# A nanobody against a Leptospira DUF4325 protein, swap by swap

Picture a lysine on a helix, its long, positively charged side chain set among phenylalanines, isoleucines and polar amides. It belongs to our target, a DUF4325 domain-containing protein from Leptospira, of which we may be seeing just one domain.

The target sequence: MVLKLLDYVSNGSSAMEGNEIFEILLNLLETNENISISFKGLGAVSSSFVNSAFIRLLDKYSFNEIQKRIKFIDTLKIHNNLIKQRFQFETSTRLTNTKV

The starting nanobody: EVQLVESGGGLVQPGGSLRLSCAASGVIFGLYDVGWFRQAPGKGREFVATHEVEILGGRTNYADSVKGRFTISRDNAGNSVYLQMNSLRAEDTAVYYCLFTNGGPGSSGSSLEYWGQGTQVTVSS

Folding the sequences together gives this model.
Amino acid sequence: MVLKLLDYVSNGSSAMEGNEIFEILLNLLETNENISISFKGLGAVSSSFVNSAFIRLLDKYSFNEIQKRIKFIDTLKIHNNLIKQRFQFETSTRLTNTKV
Amino acid sequence: EVQLVESGGGLVQPGGSLRLSCAASGVIFGLYDVGWFRQAPGKGREFVATHEVEILGGRTNYADSVKGRFTISRDNAGNSVYLQMNSLRAEDTAVYYCLFTNGGPGSSGSSLEYWGQGTQVTVSS
């Protein structure tokens, strides 16, 4: 299953666009084993967008599950760096605050 | 504390094979780019292979001198990265180090790098 972001957002600049993508992803994850998220045609996106759309998945799924089921494709280096840094920061923060 | 422990080195004949392992602790391994570097006596560290974070496609890259002979792989569940080395040559003799790295949020000006202690690979008839 491929989710092309430009089918749903203008430019990935806001948390509002991110929230919309998040809701779509929740529904797709209920019905699909694997999802590819395509950044084709997007320029720079904001950290607010990435947080609201993708980092928020950590509220419902472990990172291990996310990395098995989701891949980011057609990305630029700026996309890769932002996504990586946001996941790394958020998972590190949750790891130090985790009560098992 | 992040720790990387390499293993699997040794003495092998030319044309032989070895599999290096690097076990990580103190970190969520699947969030880091990982790689292997090597250092022959009297030389600087030489890039061997990298494996990018899988959620971003998991691309692998190799030095030209090892392409087709070496394969990097990772095991997210076991917090380990591997280097399968086939068709070994005398020039592959070196201490092999694993590396993993991120651009941690508090280090905007530099990458965070963790290095293992190294494992010796000697290719000799």
């Amino acid at each position: 299953m491929v989710l092309k972001l430009l089918d749903y957002v203008s430019n990935g600049s806001s948390a509002m666009e991110g929230n919309e993508i998040f809701e779509i992803l929740l529904n797709l994850l209920e019905t699909n084993e694997n999802i590819s998220i395509s950044f084709k045609g997007l320029g720079a996106v904001s950290s607010s967008f990435v947080n609201s759309a993708f980092i928020r998945l950590l509220d419902k799924y472990s990172f291990n599950e996310i990395q098995k089921r989701i891949k980011f494709i057609d990305t630029l280096k700026i996309h890769n760096n932002l996504i990586k840094q946001r996941f790394q920061f958020e998972t590190s923060t949750r790891l130090t605050n985790t009560k098992v | 504390e992040v720790q990387l422990v390499e293993s699997g080195g040794g003495l092998v004949q030319p044309g032989g094979s070895l599999r290096l392992s690097c076990a990580a602790s103190g970190v969520i391994f699947g969030l880091y780019d990982v790689g292997w570097f090597r250092q022959a006596p009297g030389k600087g560290r030489e890039f061997v292979a990298t494996h990018e974070v899988e959620i971003l496609g998991g691309r692998t890259n190799y030095a030209d001198s090892v392409k087709g002979r070496f394969t990097i792989s990772r095991d997210n569940a076991g917090n380990s990265v591997y280097l399968q080395m086939n068709s070994l040559r005398a020039e592959d003799t070196a201490v092999y180090y694993c590396l993993f790295t991120n651009g941690g949020p508090g280090s905007s000006g530099s990458s965070l790098e963790y290095w293992g202690q190294g494992t010796q690979v000697t290719v000799s008839s």

Every structure and effect on binding here is a model's prediction, presumably a sensible guess but never a measurement. Residues are numbered sequentially along each chain, without an antibody numbering scheme. All swaps are in the binder, and each variant is compared with the template, the best design so far.

## N to P at position 102

This CDR3 swap is expected to enhance affinity. The starting design has no reliable docking geometry, whereas the variant settles with P102 just brushing the target's Q88. So little contact suggests an indirect benefit, perhaps from proline restricting the loop's backbone. This becomes the template.

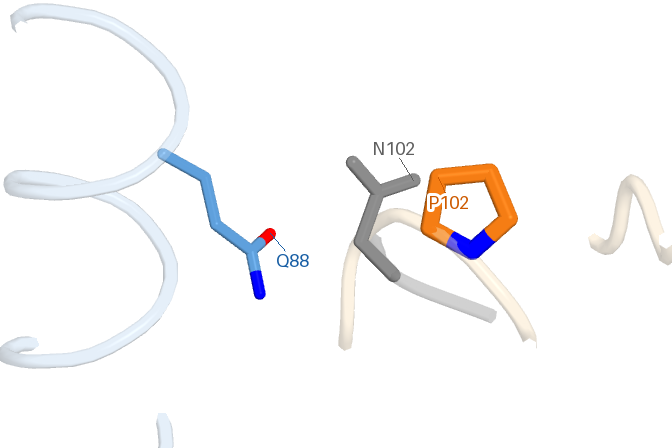
N to P at position 102 beside Q88, with the old side chain gray, the new one orange and target residues blue. These views use one predicted model apiece and draw its polar contacts as dashes; the description keeps to bonds found in a majority of the models.

## I to F at position 55

The modelled interface improves with this CDR2 swap, and we keep it. Both residues lie against target F63, Q67, F72 and F87 and share a backbone-to-backbone hydrogen bond with F72. With the partners unchanged, the larger ring probably just fits this aromatic pocket better.

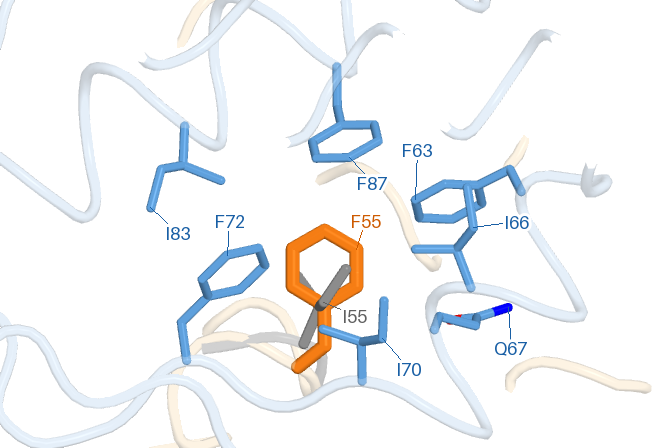
I to F at position 55 among target residues including F63, F72 and F87.

## L to S at position 31, Y to P at 32, P to M at 105

Together these are computed to be unfavorable. L31 rests on target F63, F87, Q88 and T91, with a backbone hydrogen bond to Q88; serine keeps only F63 and adds a hydrogen bond to Q67. Position 32 loses Q88, and position 105 its backbone bond to Q85.

The binder shifts: its F29 and G30 find contacts around target T91, S92 and L95, while its I28 and N76 let go of F63 and Q67. We cannot blame any single swap.

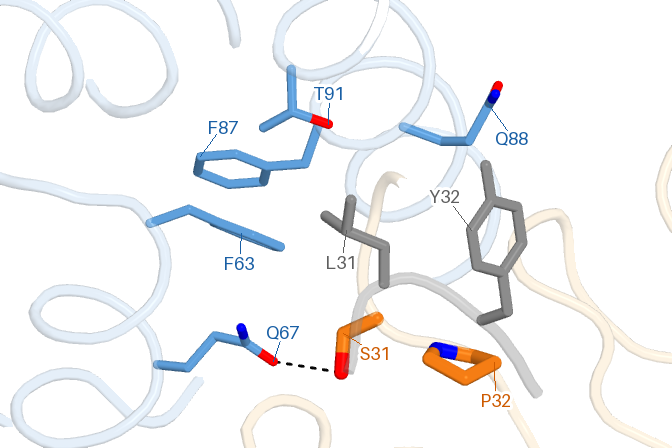
L to S at position 31 and Y to P at 32, with target F63, Q67, F87, Q88 and T91.

## G to R at position 104

The predicted effect is neutral. Glycine grazes target Q85, while arginine reaches F89, and the binder's F55 picks up I66. Added contacts need not add up to a benefit, and the template stays.

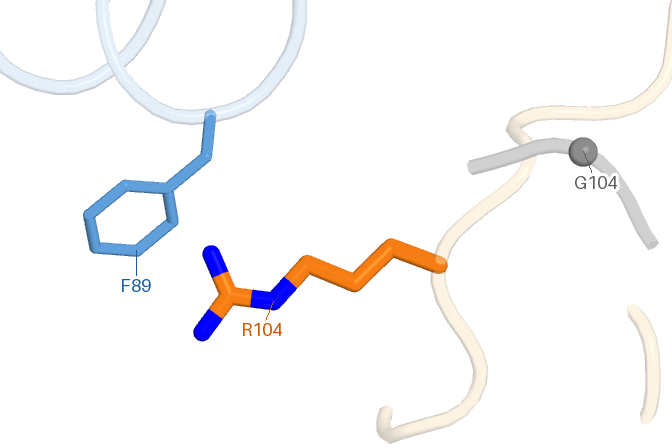
G to R at position 104 near target F89, with the old binder overlaid on the new pose.

## G to S at position 106

Expected affinity hardly moves. Glycine's faint touch on target Q85 disappears, and serine finds no lasting partner, so that touch probably matters little.

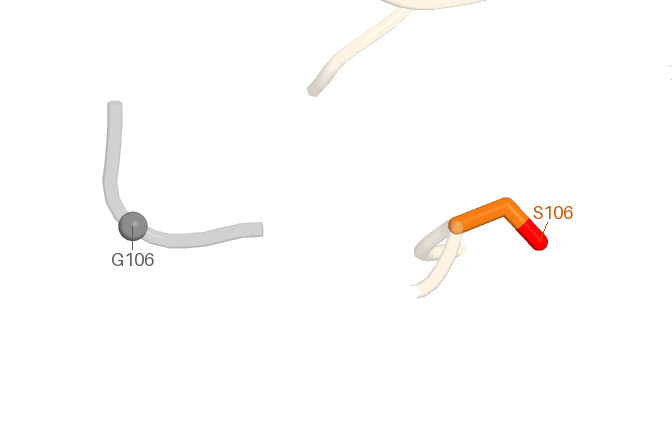
G to S at position 106, with the old binder overlaid on the new pose and no target residue close enough to draw.

## Y to N at position 32

The modelled interface deteriorates sharply. Tyrosine leans on target Q88, which the shorter asparagine no longer holds. The binder's G103 also loses its backbone hydrogen bond to Q88, and N76 its packing on Q67. The ring seems to support the interface beyond its own contact.

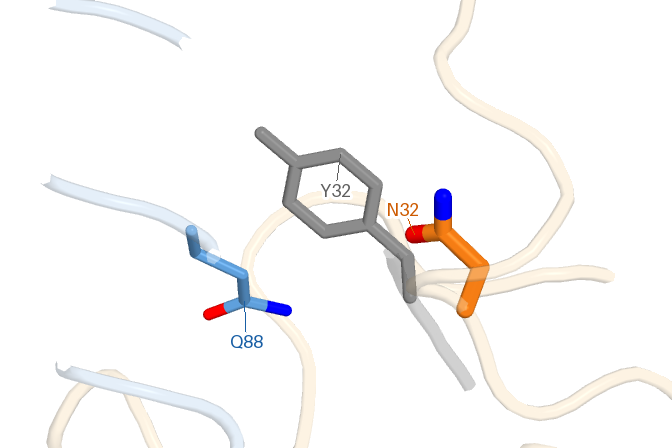
Y to N at position 32 beside target Q88.

## G to W at position 30, P to A at 105

This pair is expected to reduce affinity greatly, leaving no dependable pose. In the template, G30 skims target F63 and Q67, and P105's backbone hydrogen-bonds to Q85. Tryptophan may be too bulky, or alanine may loosen CDR3; this variant cannot separate the two.

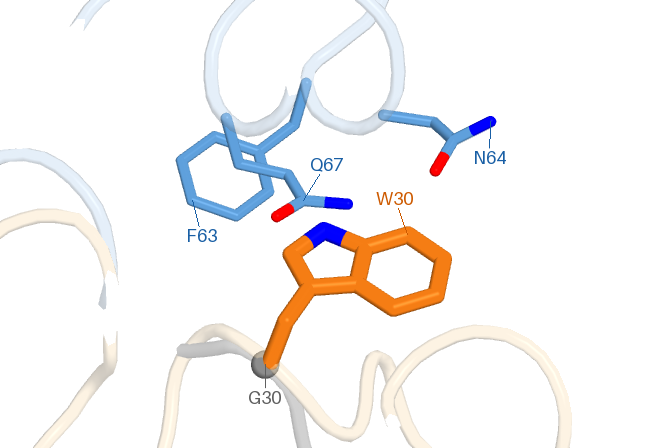
G to W at position 30, with target F63, N64 and Q67.

## F to Y at position 55

Predicted affinity is essentially unchanged. Tyrosine keeps target F63, Q67, F72 and F87 and the backbone bond to F72, though neighboring binder residue L56 loses I83. The pocket appears to tolerate a hydroxyl without rewarding it, so phenylalanine stays.

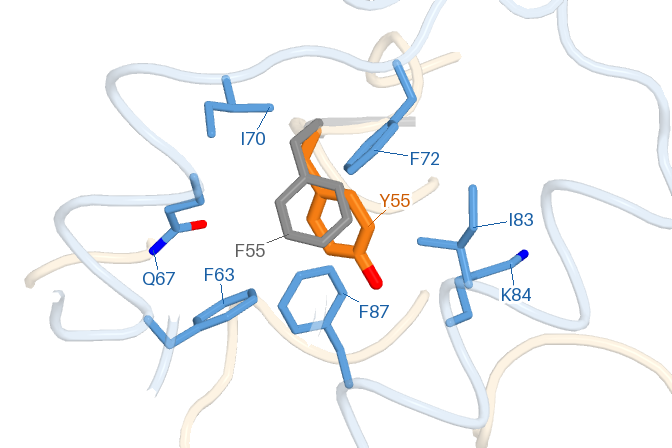
F to Y at position 55 among target residues including F63, Q67, F72 and F87.

## L to G at position 31, G to R at 103

The predicted effect is strongly negative, and the binder no longer docks convincingly. Glycine removes the side chain covering target F63, F87, Q88 and T91. Arginine replaces a glycine whose backbone bonds to Q85 and Q88, and brings positive charge near the target's K84. Either could be responsible.

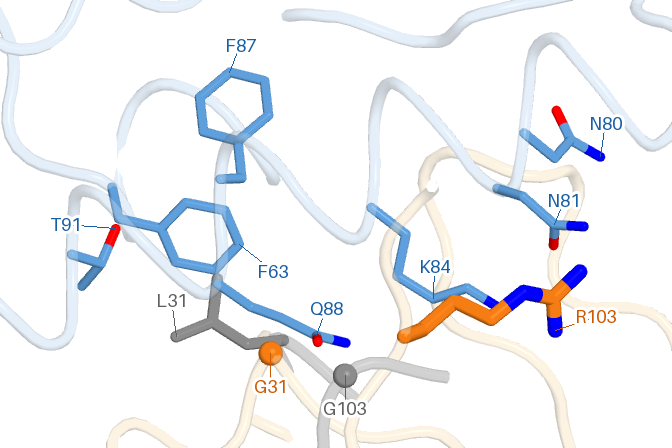
L to G at position 31 and G to R at 103, overlaid on the earlier pose, with target residues including F63, K84, F87 and Q88.

## I to T at position 28, P to L at 102, E to K at 113

The combination is computed to be unfavorable. Threonine still meets target F63, leucine sits more fully on Q88 than proline does, and position 113 has no steady partner either way. These contacts do not explain the decline, though losing proline's rigidity might contribute.

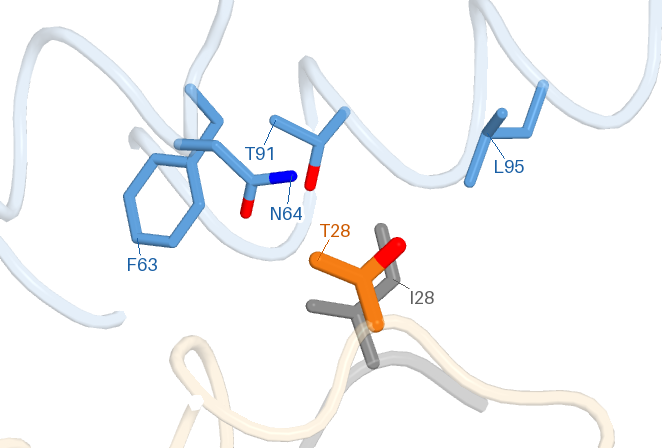
I to T at position 28, with target F63, N64, T91 and L95.

## G to R at position 104, S to R at 110

The modelled interface neither improves nor deteriorates appreciably. Position 104 gives up its light touch on target Q85, and neither arginine engages the target consistently. Binder G103 loses its backbone bond to Q88, apparently at little cost.

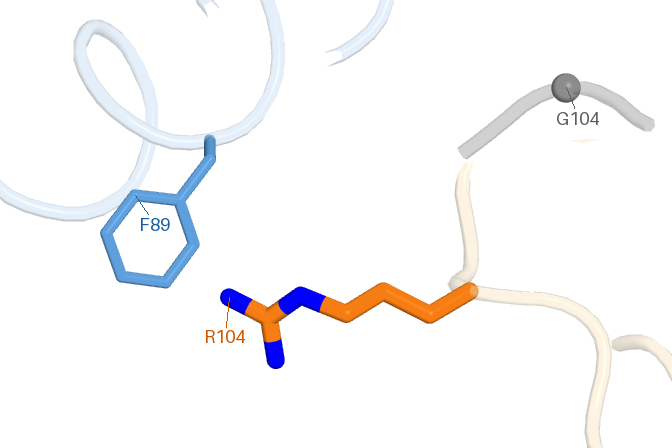
G to R at position 104 near target F89, with the old binder overlaid on the new pose.

## G to L at position 106

This swap is computed to make little difference. Like serine, leucine loses the marginal contact with target Q85 and gains nothing, suggesting that it has no surface to bury against.

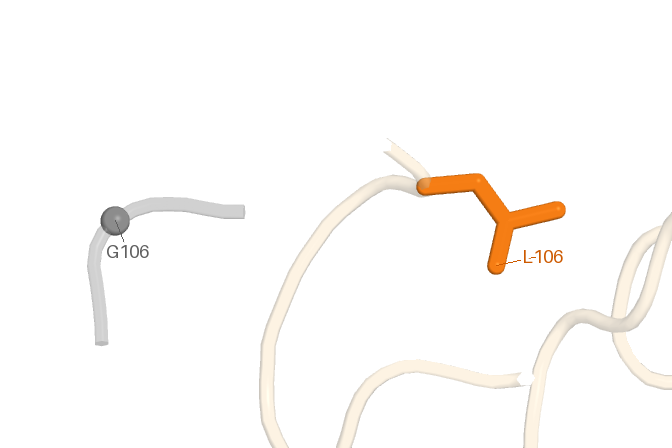
G to L at position 106, with the old binder overlaid on the new pose and no target residue within drawing range.

## G to E at position 103, G to R at 104

The predicted effect is positive, and both swaps enter the template. Where glycine offers backbone bonds to target Q85 and Q88, glutamate keeps the Q88 bond, lies along N81, K84 and Q85, and forms a salt bridge with K84. R104 only brushes Q85, as glycine does, and binder F55 gains I83.

Since R104 alone is neutral on the same template, the glutamate probably drives the gain, its negative charge complementing the lysine.

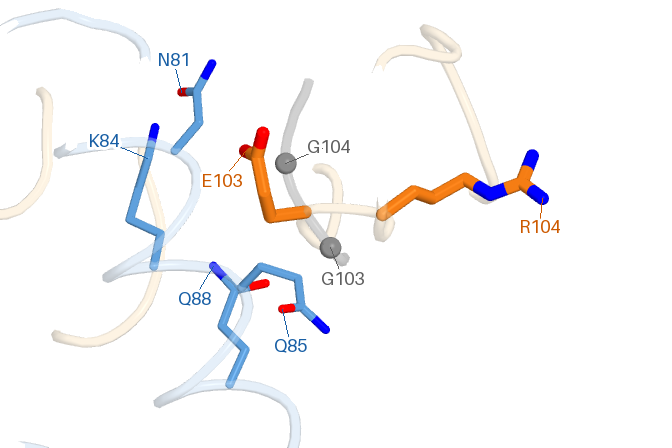
G to E at position 103 and G to R at 104, with target N81, K84, Q85 and Q88.

## L to I at position 56

This is expected to reduce affinity. Both isomers contact target F72, N80, I83 and K84. Binder G57 gains a backbone bond with F72, but F55 loses I83. Isoleucine branches closer to the backbone, which may disturb the packing of the neighboring ring.

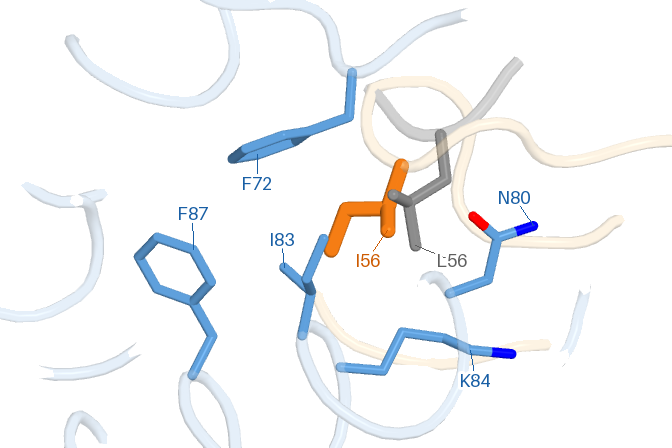
L to I at position 56 among target F72, N80, I83, K84 and F87.

## L to M at position 31, V to P at 53, S to R at 110

The modelled interface improves, and all three swaps carry forward. Methionine retains leucine's contacts with target F63, F87, Q88 and T91, including the backbone bond to Q88. Proline rests on K84, as valine does, and position 110 stays unengaged. Methionine may fit more snugly, or proline may steady CDR2, but the contacts do not settle the credit.

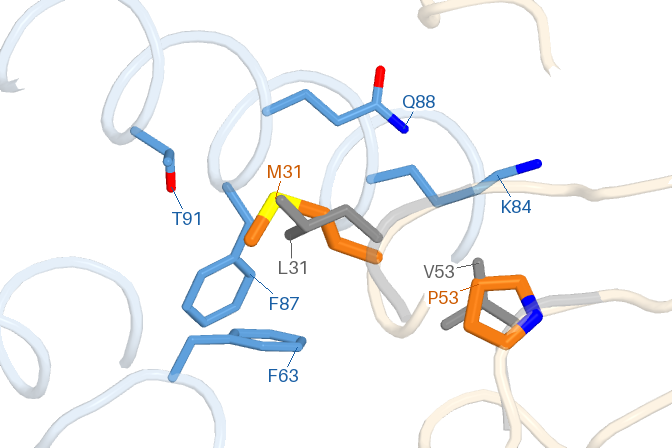
L to M at position 31 and V to P at 53, with target F63, K84, F87, Q88 and T91.

## G to Y at position 30

Here the swap is computed to be highly unfavorable. Glycine merely skims target F63 and Q67, while tyrosine presses on both and on N64. Meanwhile binder I28 loses F63, F55 loses I83, and N76 loses its hydrogen bond to Q67. The ring seems to crowd its neighbors off the target, consistent with the earlier tryptophan variant.

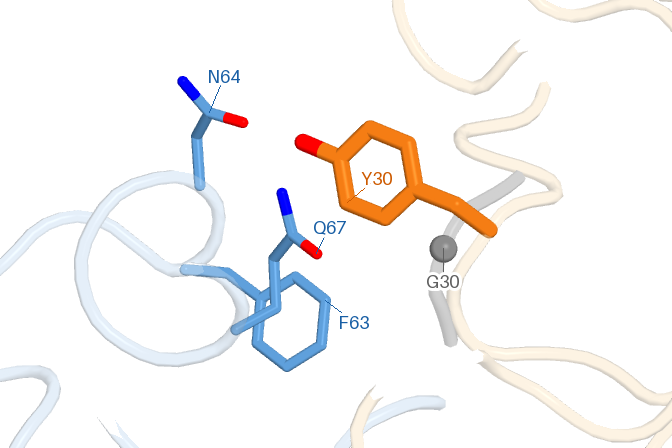
G to Y at position 30, with target F63, N64 and Q67.

## G to S at position 106

On the updated template, the predicted effect is again negligible. Neither residue has a persistent target contact, and glycine stays.

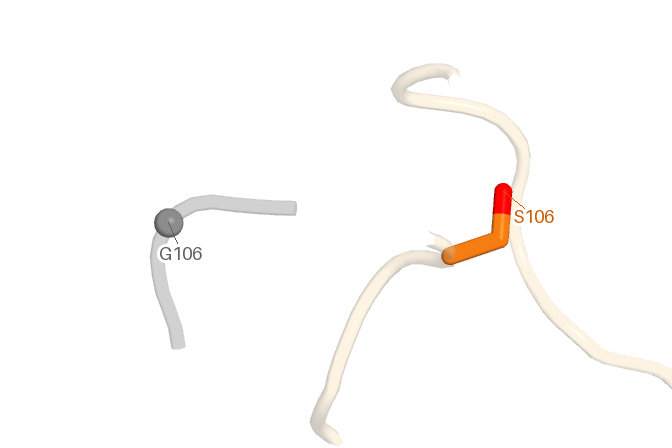
G to S at position 106, with the old binder overlaid on the new pose and no target residue near enough to show.

## What this target wants

The best design carries M31, P53, F55, P102, E103, R104 and R110. It is predicted to bind far better than the start, with a confidently modelled interface.

Its sequence: EVQLVESGGGLVQPGGSLRLSCAASGVIFGMYDVGWFRQAPGKGREFVATHEPEFLGGRTNYADSVKGRFTISRDNAGNSVYLQMNSLRAEDTAVYYCLFTPERPGSSGRSLEYWGQGTQVTVSS

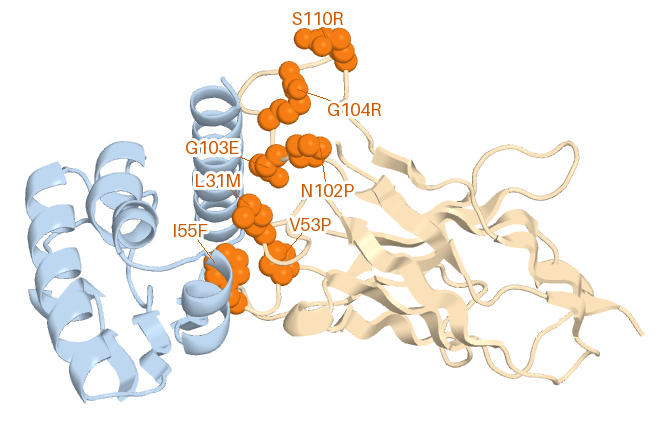
The whole final complex, with the target pale blue, the binder pale orange and side chains that differ from the start as orange spheres.

The predictions favor covering the target's phenylalanines with hydrophobic side chains. Binder position 55 suits an aromatic ring against F63, F72 and F87, backed by a backbone bond to F72. Position 31 suits methionine or leucine, and position 56 prefers leucine to isoleucine. At the edge, binder I28 meets target F63, and framework N76 hydrogen-bonds to Q67.

Around our opening lysine, K84, the predictions favor negative charge: binder D33 and E103 both form salt bridges to it, while P53 and L56 pack alongside. They also favor keeping tyrosine at 32 against target Q88 and proline at 102. Binder P105 rests on Q85, though it is never swapped alone.

They argue against bulky rings at position 30 and asparagine at 32 and, less certainly, against small residues at 31 or arginine at 103. The swaps tried at 104, 106 and 110 show no predicted benefit of their own.